# Substitutions in a minibinder against a fungal trafficking protein particle complex subunit

The target was a trafficking protein particle complex subunit from fungi.

Target sequence: MSSYYFAIVGATDNPIYETEIIPSSRSSALVDSNRQRDEHKHLNQFIIHAALDVVEEYQWNTTAMYLKSIDRFNEFYVSCFVTAGNVKFMLLHDQKSEDSIKQFFTEVYELYVKILMNPFYEKNSTITNPSFDNRIKLAARRFL

Starting binder sequence: MSEEEEEEEFEEMLEEIFEELKKLRKYFRKKLREYIDSEDLSHEFKEILKILWKIYTEYRKVRRKFRGPLSKRIPEEFREFLEEFIEFFKERQ

Co-folded model of the target and the binder:
Amino acid sequence: MSSYYFAIVGATDNPIYETEIIPSSRSSALVDSNRQRDEHKHLNQFIIHAALDVVEEYQWNTTAMYLKSIDRFNEFYVSCFVTAGNVKFMLLHDQKSEDSIKQFFTEVYELYVKILMNPFYEKNSTITNPSFDNRIKLAARRFL
Amino acid sequence: MSEEEEEEEFEEMLEEIFEELKKLRKYFRKKLREYIDSEDLSHEFKEILKILWKIYTEYRKVRRKFRGPLSKRIPEEFREFLEEFIEFFKERQ
Repeated sequence: MSSYYFAIVGATDNPIYETEIIPSSRSSALVDSNRQRDEHKHLNQFIIHAALDVVEEYQWNTTAMYLKSIDRFNEFYVSCFVTAGNVKFMLLHDQKSEDSIKQFFTEVYELYVKILMNPFYEKNSTITNPSFDNRIKLAARRFL
Repeated sequence: MSEEEEEEEFEEMLEEIFEELKKLRKYFRKKLREYIDSEDLSHEFKEILKILWKIYTEYRKVRRKFRGPLSKRIPEEFREFLEEFIEFFKERQ
């Protein structure tokens, strides 16, 4: 896998935010990313949504928001962080360390809470704010 | 509508979802056997994944409200189908 996939999924399984994340250790490989990206985008989306069934089985068995790696599809792993409002942060990766992922999700949560504090933001709606998108990608470069 | 009538309606919805899923999976396997052109085949599989995602989201809407025998079998079918897709893409680089 040449990139990670990150999504924020609402309480009704609606996509609030999604992006491809290129890990720093793999970001300089230019040749092989063009043709595979479009084919993998649909698989990444489906893997994330298929993992929601597993998240629902785990989230009620713990009080922790960070659920760690909750699903696996061959060499791909899905890690999850669930907010009190039942919004899920989902990361598809190839066995990145739990500390790195937890730090990333914690940073994302702080950014997400700031979005929720905006009185003009409709709860569970798509986040299209370019500043949010930039901050997510910076957090990914820092921790992943 | 009574609780019993509502549960019967949800069960019928899950049966319809399961049948659509099985039909789509048969269609996918048919396309794998027919192998026509790698570009045409790749486009067809993207369309199949879009449909599969729509079916899965409809299943999820029902599952949030109702649990029955198919609530366990449907996700097993989705996982098997997804694994077939992953196997196919591994062979293509």

All structures and binding effects described here were computed, and none was measured in a laboratory.

Candidate 1. The affinity of the K50E+K90R variant was estimated to be close to that of the starting design. On the binder's third helix, Lys90 had only grazed target Asn74, whereas Arg90 formed a salt bridge with target Glu75. Glu50, on the second helix, brushed target His42. The added charge pair brought no evident benefit, and neither substitution was kept.

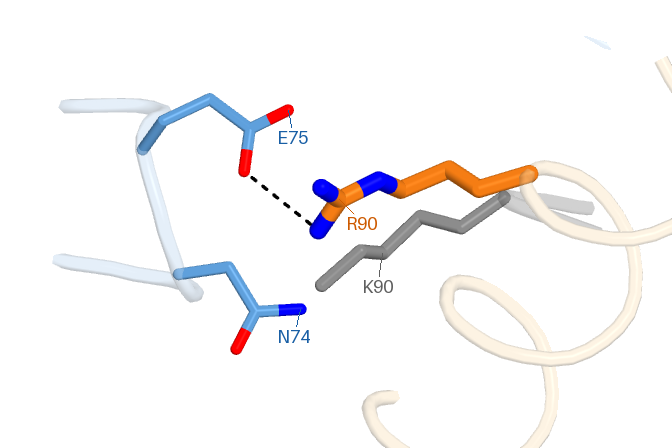
K90R beside target Asn74 and Glu75, with the old side chain gray, the new one orange and target residues blue. Here and below, any dashes link polar atoms that lie close in one sampled model; the text follows the consensus of the predictions, so the two can differ.

Candidate 2. According to the model, Y56H+L70K+F89K+R92F decreased binding. Binder Tyr56 had lain against target Phe46, His49 and Ala50, hydrogen bonding to the His49 backbone and Asp53, while binder Phe89 had covered target Glu39 and Leu43. Leu70 and Arg92 had made little or no contact. The variant could not be placed reliably on the target, so the cause remained open and the starting design stayed.

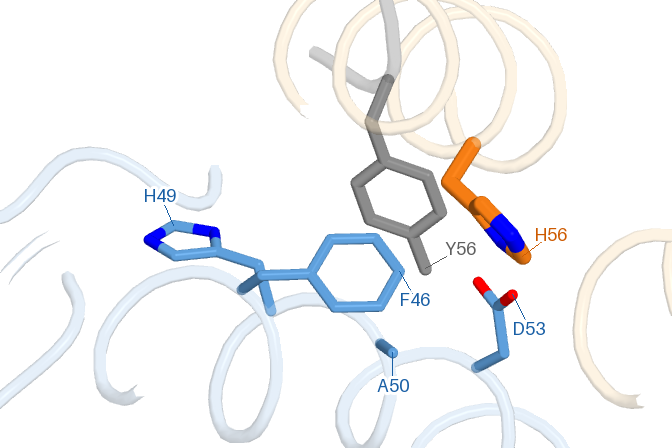
Y56H with target Phe46, His49, Ala50 and Asp53.

Candidate 3. Carrying R64E+F85N, the binder was predicted to be impaired in binding relative to the starting design. Binder Arg64 had touched target Thr12 and paired with Asp13, which a glutamate might repel. Binder Phe85 had only skimmed target Leu43, but may have supported the binder's own fold. No dependable complex emerged to distinguish these explanations.

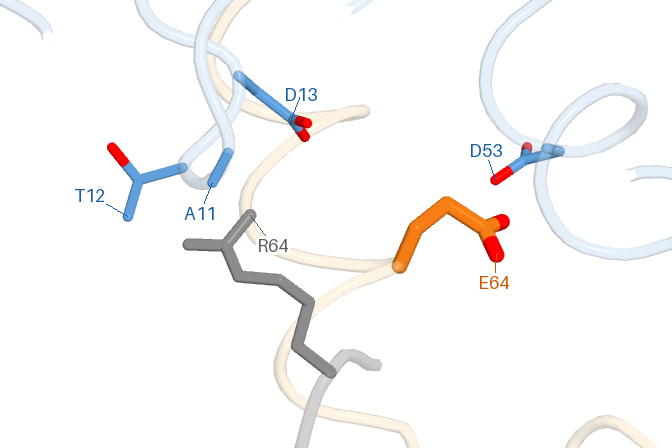
R64E near target Ala11, Thr12, Asp13 and Asp53, with the variant laid onto the earlier design's pose.

Candidate 4. The R63H+F89M variant's estimated affinity was similar to that of the starting design. Binder Arg63 had formed salt bridges with target Asp53 and Glu56, which His63 hardly reached. Binder Met89 rested on target His40 instead of Glu39 and Leu43. Those salt bridges therefore seemed dispensable in this setting, but the pair was not retained.

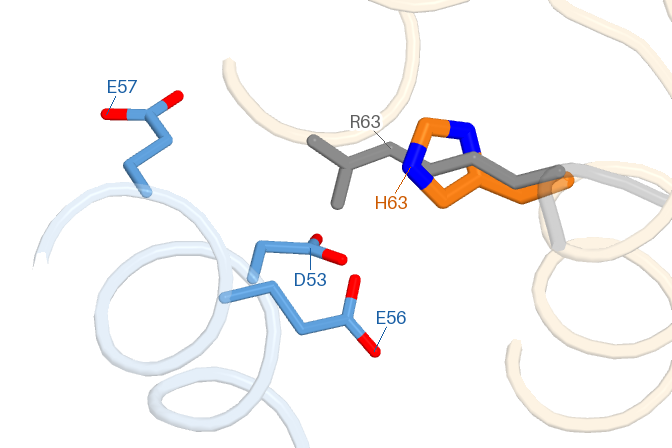
R63H with target Asp53, Glu56 and Glu57.

Candidate 5. In the model, W53F+Y56H greatly increased binding over the starting design. On the second helix, Phe53 lay against target His49 as tryptophan had. His56 gave up contact with target Ala50 but kept Phe46 and hydrogen bonded to His49 and Asp53, while binder Arg63 gained a hydrogen bond to the Asp53 backbone. Smaller rings may have let the helices fit together more closely, although neither substitution was tested alone. This became the best design so far.

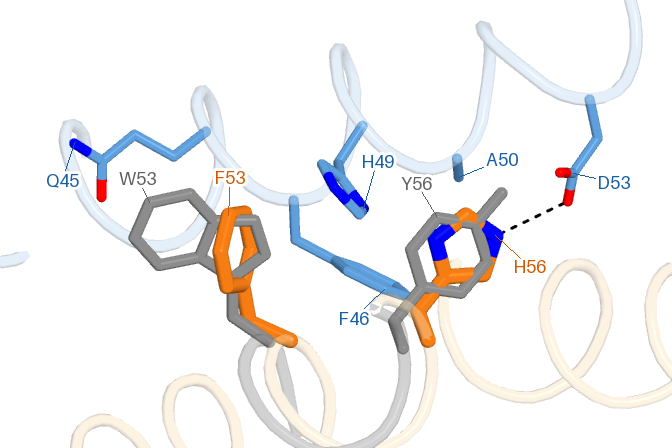
W53F+Y56H with target Gln45, Phe46, His49, Ala50 and Asp53.

Candidate 6. With Y59G+R60E, predicted binding was severely impaired relative to the best design so far. Binder Arg60 had formed salt bridges with target Asp13, Asp53 and Glu56. The variant adopted a different pose, with Glu60 against target Thr12, plausibly because this acidic cluster repelled it. Tyr59 had made little contact, but glycine there could also have destabilized the binder's helix.

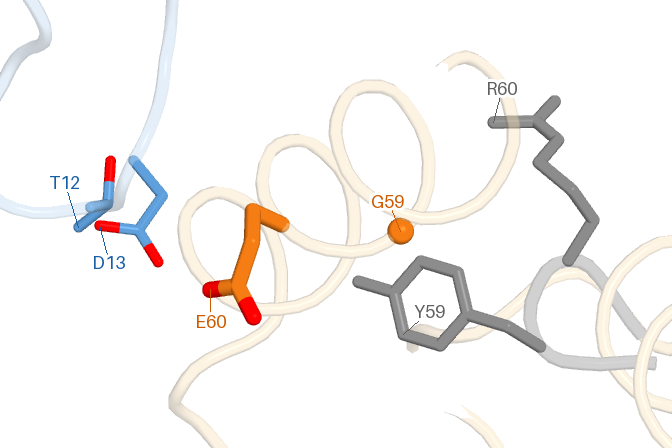
Y59G+R60E near target Thr12 and Asp13, with the old binder laid onto the new pose.

Candidate 7. For F53Y+I86T, the estimated affinity was near that of the best design so far. Binder Tyr53 added contacts with target Gln45 and Phe46. Binder Thr86 kept target Leu43 but exchanged packing on Phe73 for a hydrogen bond to Asn74, and binder Arg63 lost its backbone hydrogen bond. Gains and losses may have cancelled, and the pair was set aside.

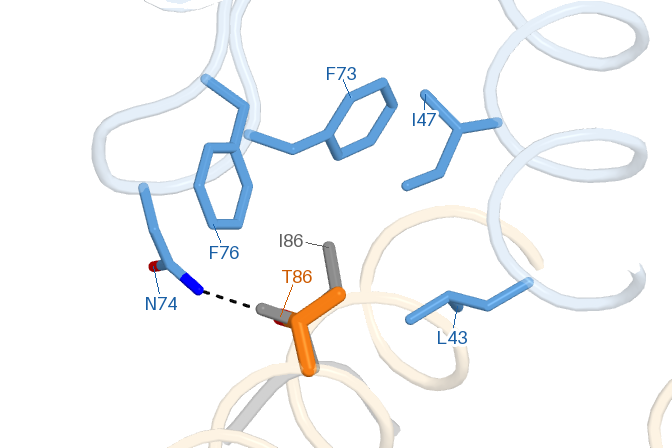
I86T with target Leu43, Ile47, Phe73, Asn74 and Phe76.

Candidate 8. The model indicated that F53L+H56Y weakened binding compared with the best design so far. Binder Leu53 touched target Phe46 and His49. The restored Tyr56 regained target Ala50 but lacked histidine's hydrogen bond to His49. Binder Arg63 also lost its backbone hydrogen bond, and Arg67 its salt bridge to target Glu56. This suggested a preference for histidine at 56, though losing the ring at 53 could also have mattered.

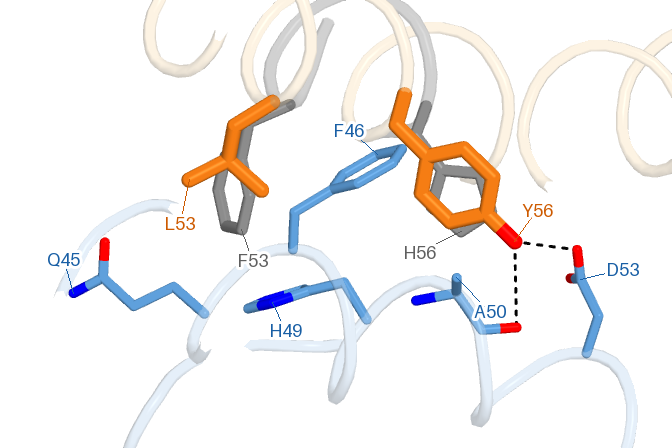
F53L+H56Y with target Gln45, Phe46, His49, Ala50 and Asp53.

Candidate 9. Bearing L49K+R64Q, the binder was predicted to bind far less well than the best design so far. Binder Leu49 had nestled against target His42 and Leu43, whereas Lys49 lay on His42 and Phe46, putting a charge beside a hydrophobic surface. Binder Gln64 lost the salt bridge to target Asp13, and several neighboring contacts with target Glu39 and His42 disappeared. Either substitution could have been costly.

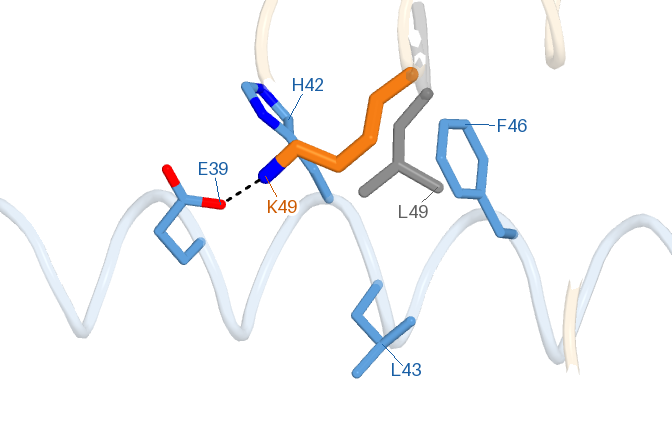
L49K with target Glu39, His42, Leu43 and Phe46.

Candidate 10. The affinity of L52A+T57M+R63A+F78Y was estimated to be much lower than that of the best design so far. Binder Leu52 and Phe78 had both pressed on target Phe46, Arg63 had paired with target Asp53, Glu56 and Glu57, and Thr57 had grazed target His49. Shortening one partner of Phe46 and making another more polar may have spoiled its hydrophobic cover, but no reliable pose was available to check this.

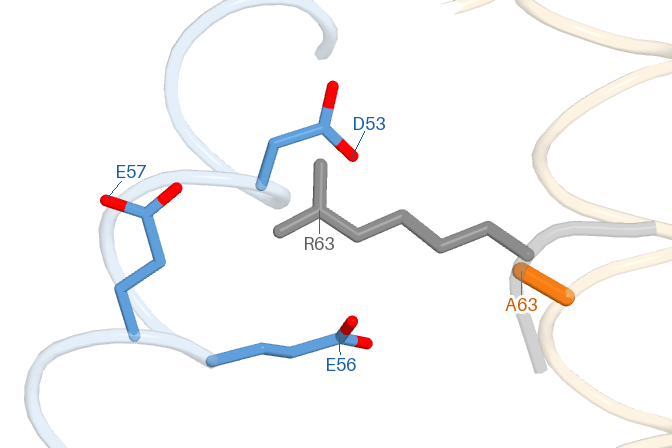
R63A with target Asp53, Glu56 and Glu57.

Candidate 11. According to the prediction, E39N+L52F reduced binding relative to the best design so far. At binder position 39, asparagine lost the salt bridge to target Arg35, and binder Ser42 lost its hydrogen bond to the target's own Glu39. Binder Phe52 still contacted target Phe46, as leucine had. The missing charge pair was one possible cause, and the bulkier ring another.

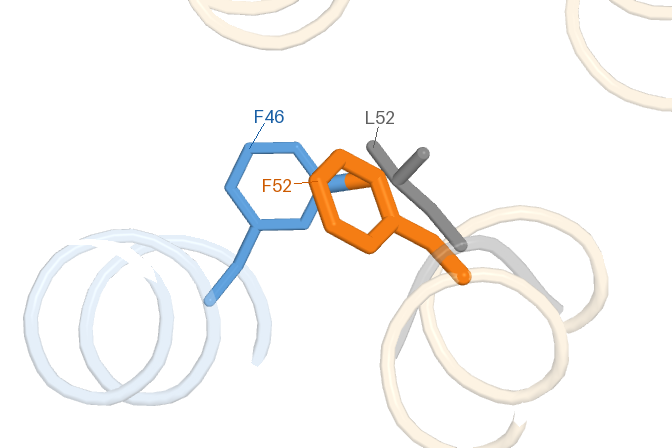
L52F with target Phe46.

Candidate 12. Carrying L52F+R63E, the binder fell far below the best design so far in predicted binding, and its placement was uncertain. Phe52 had also been present in the milder decline of candidate 11, which cast suspicion on Glu63. A negative charge where arginine had faced target Asp53, Glu56 and Glu57 would probably be repelled, unlike the histidine tolerated earlier.

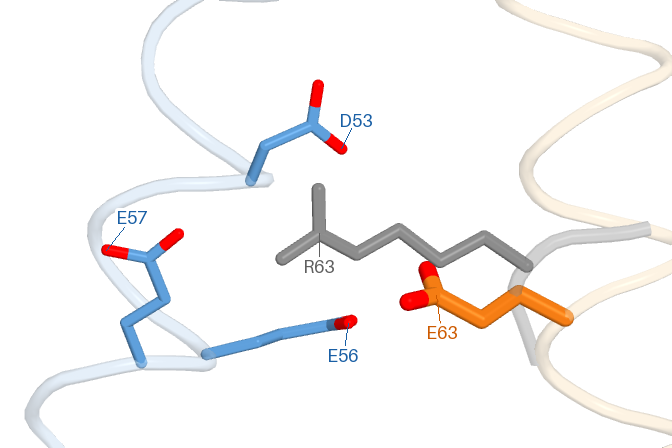
R63E with target Asp53, Glu56 and Glu57.

Candidate 13. The E39Q+F53T+R63N+R79W variant had a much lower estimated affinity than the best design so far. It removed three charged binder side chains that had formed salt bridges, including Arg79, which had paired with target Asp71 and lain along Phe73. It also removed the ring resting on target His49. With no trustworthy pose, the loss could not be traced to any one substitution.

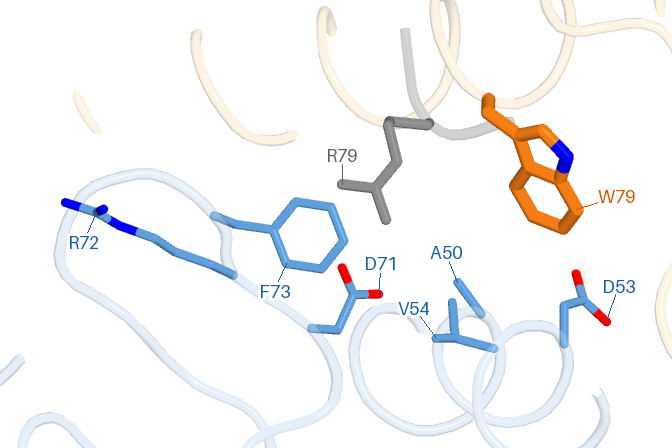
R79W near target Asp71, Arg72 and Phe73, with the variant laid onto the earlier design's pose.

Candidate 14. In the model, E39D+P75L increased binding over the best design so far. Binder Asp39 preserved the salt bridge to target Arg35 with a shorter side chain. On the third helix, Leu75 packed against target Asp53, which proline had only brushed. Binder Lys46 and Arg60 gained packing on target Asp38 and Asp13, respectively, while Arg63 and Arg67 lost their salt bridges to target Glu56. Closer packing may have outweighed those losses, and both substitutions were carried forward.

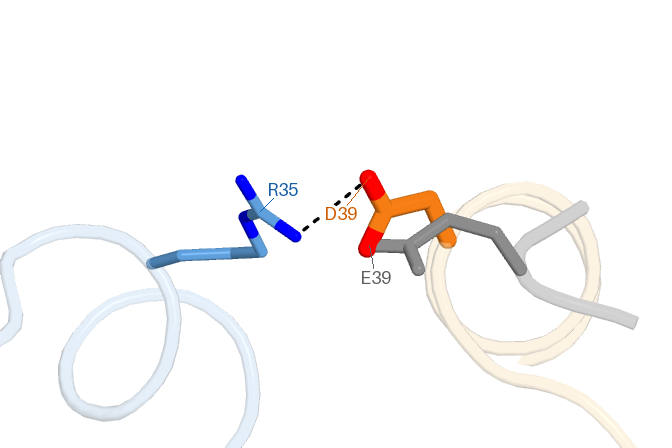
E39D with target Arg35.

Candidate 15. With K46L+T57I+R64K+E83Q, the binder was predicted to improve on the best design so far. Binder Leu46 gave up a salt bridge to target Asp38 and lay against Glu39 and His42. Lys64 paired with target Glu56 as well as Asp13, though it approached the like-charged target Lys88. Gln83 hydrogen bonded to target Asn74, and Ile57 grazed target His49. Binder Leu49, His56 and Arg60 also gained packing. The benefit could not be assigned to one substitution, and all four were kept.

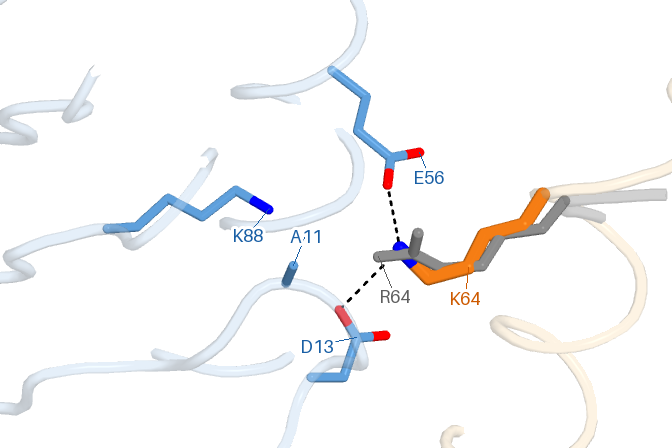
R64K with target Ala11, Asp13, Glu56 and Lys88.

Candidate 16. The estimated affinity of E12K+S71A was about equal to that of the best design so far. Binder positions 12 and 71, on the first and third helices, made no consistent contact with the target before or after, which probably explained why even a charge reversal mattered so little. Neither was kept.

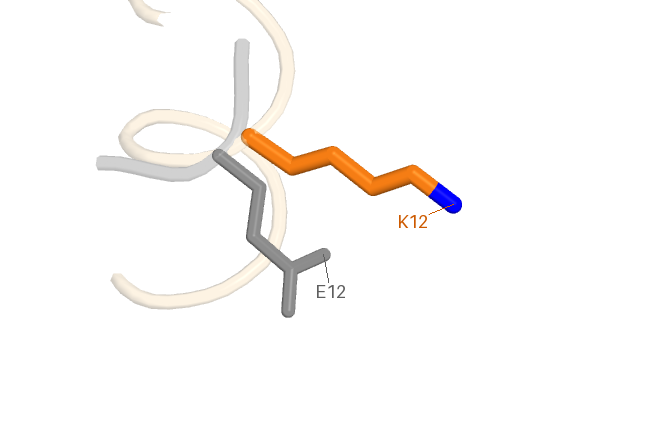
E12K, with no target residue close enough to be drawn.

Candidate 17. According to the model, S42G+F78I strengthened binding relative to the best design so far. Binder Gly42, like serine, only skimmed target Arg35 and Glu39, and Ile78 kept the contact with target Phe46. Binder Phe53 gained target Gln45, and Lys64 no longer sat close to target Lys88. Smaller side chains may have allowed a subtle adjustment, but the contacts did not clearly explain the gain. Both were kept.

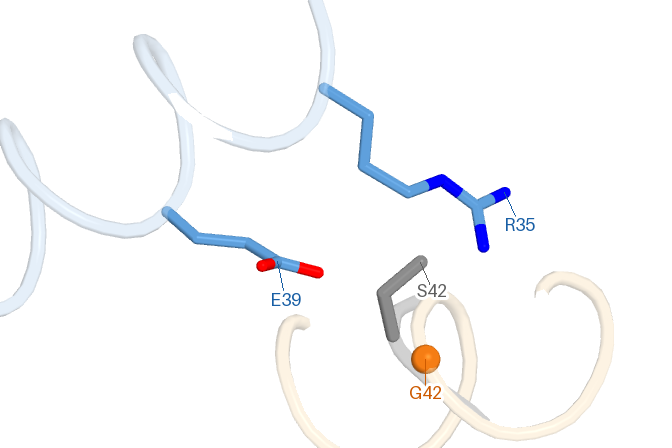
S42G with target Arg35 and Glu39.

Candidate 17 was the best design overall, with a confidently modelled interface and far better predicted binding than the start. It carried E39D+S42G+K46L+W53F+Y56H+T57I+R64K+P75L+F78I+E83Q.

Final sequence: MSEEEEEEEFEEMLEEIFEELKKLRKYFRKKLREYIDSDDLGHEFLEILKILFKIHIEYRKVRKKFRGPLSKRILEEIREFLQEFIEFFKERQ

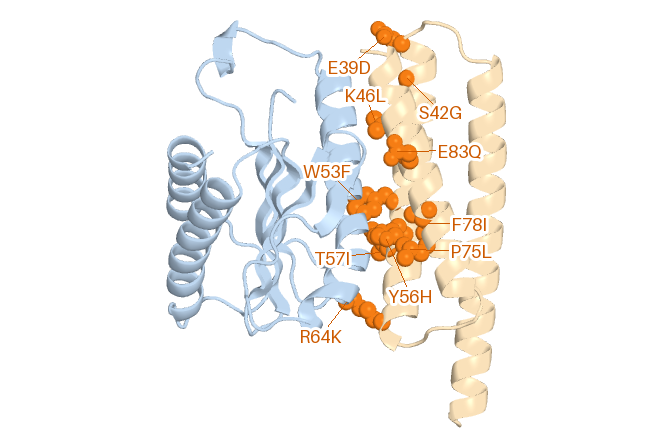
The whole final complex, with the target pale blue, the binder pale orange and side chains that differ from the start as orange spheres.

The predictions favored a hydrophobic center bordered by matching charges, presented by the binder's second and third helices. Target Phe46 was surrounded by binder Leu49, Leu52, Phe53, His56, Ile78 and Leu82, while Leu82 and Ile86 covered target Ile47 and Phe73. Moderately sized side chains suited this region, notably phenylalanine at 53 together with a histidine at 56 that could hydrogen bond to target Asp53. Leucines at binder positions 46 and 75 extended the packing.

Around that center, the model favored positive residues at binder positions 60 and 64, facing target Asp13, Asp53 and Glu56. Binder Arg79 paired with target Asp71, Gln83 offered a hydrogen bond to target Asn74, and each improved design kept an acidic residue at binder position 39.

Because substitutions always came in groups, the cautions remain inferences. The predictions argued against glutamate at binder positions 60, 63 or 64, lysine at 49, and either alanine or phenylalanine in place of Leu52. They also suggested that an added salt bridge at the edge need not help if the rest of the fit stays the same.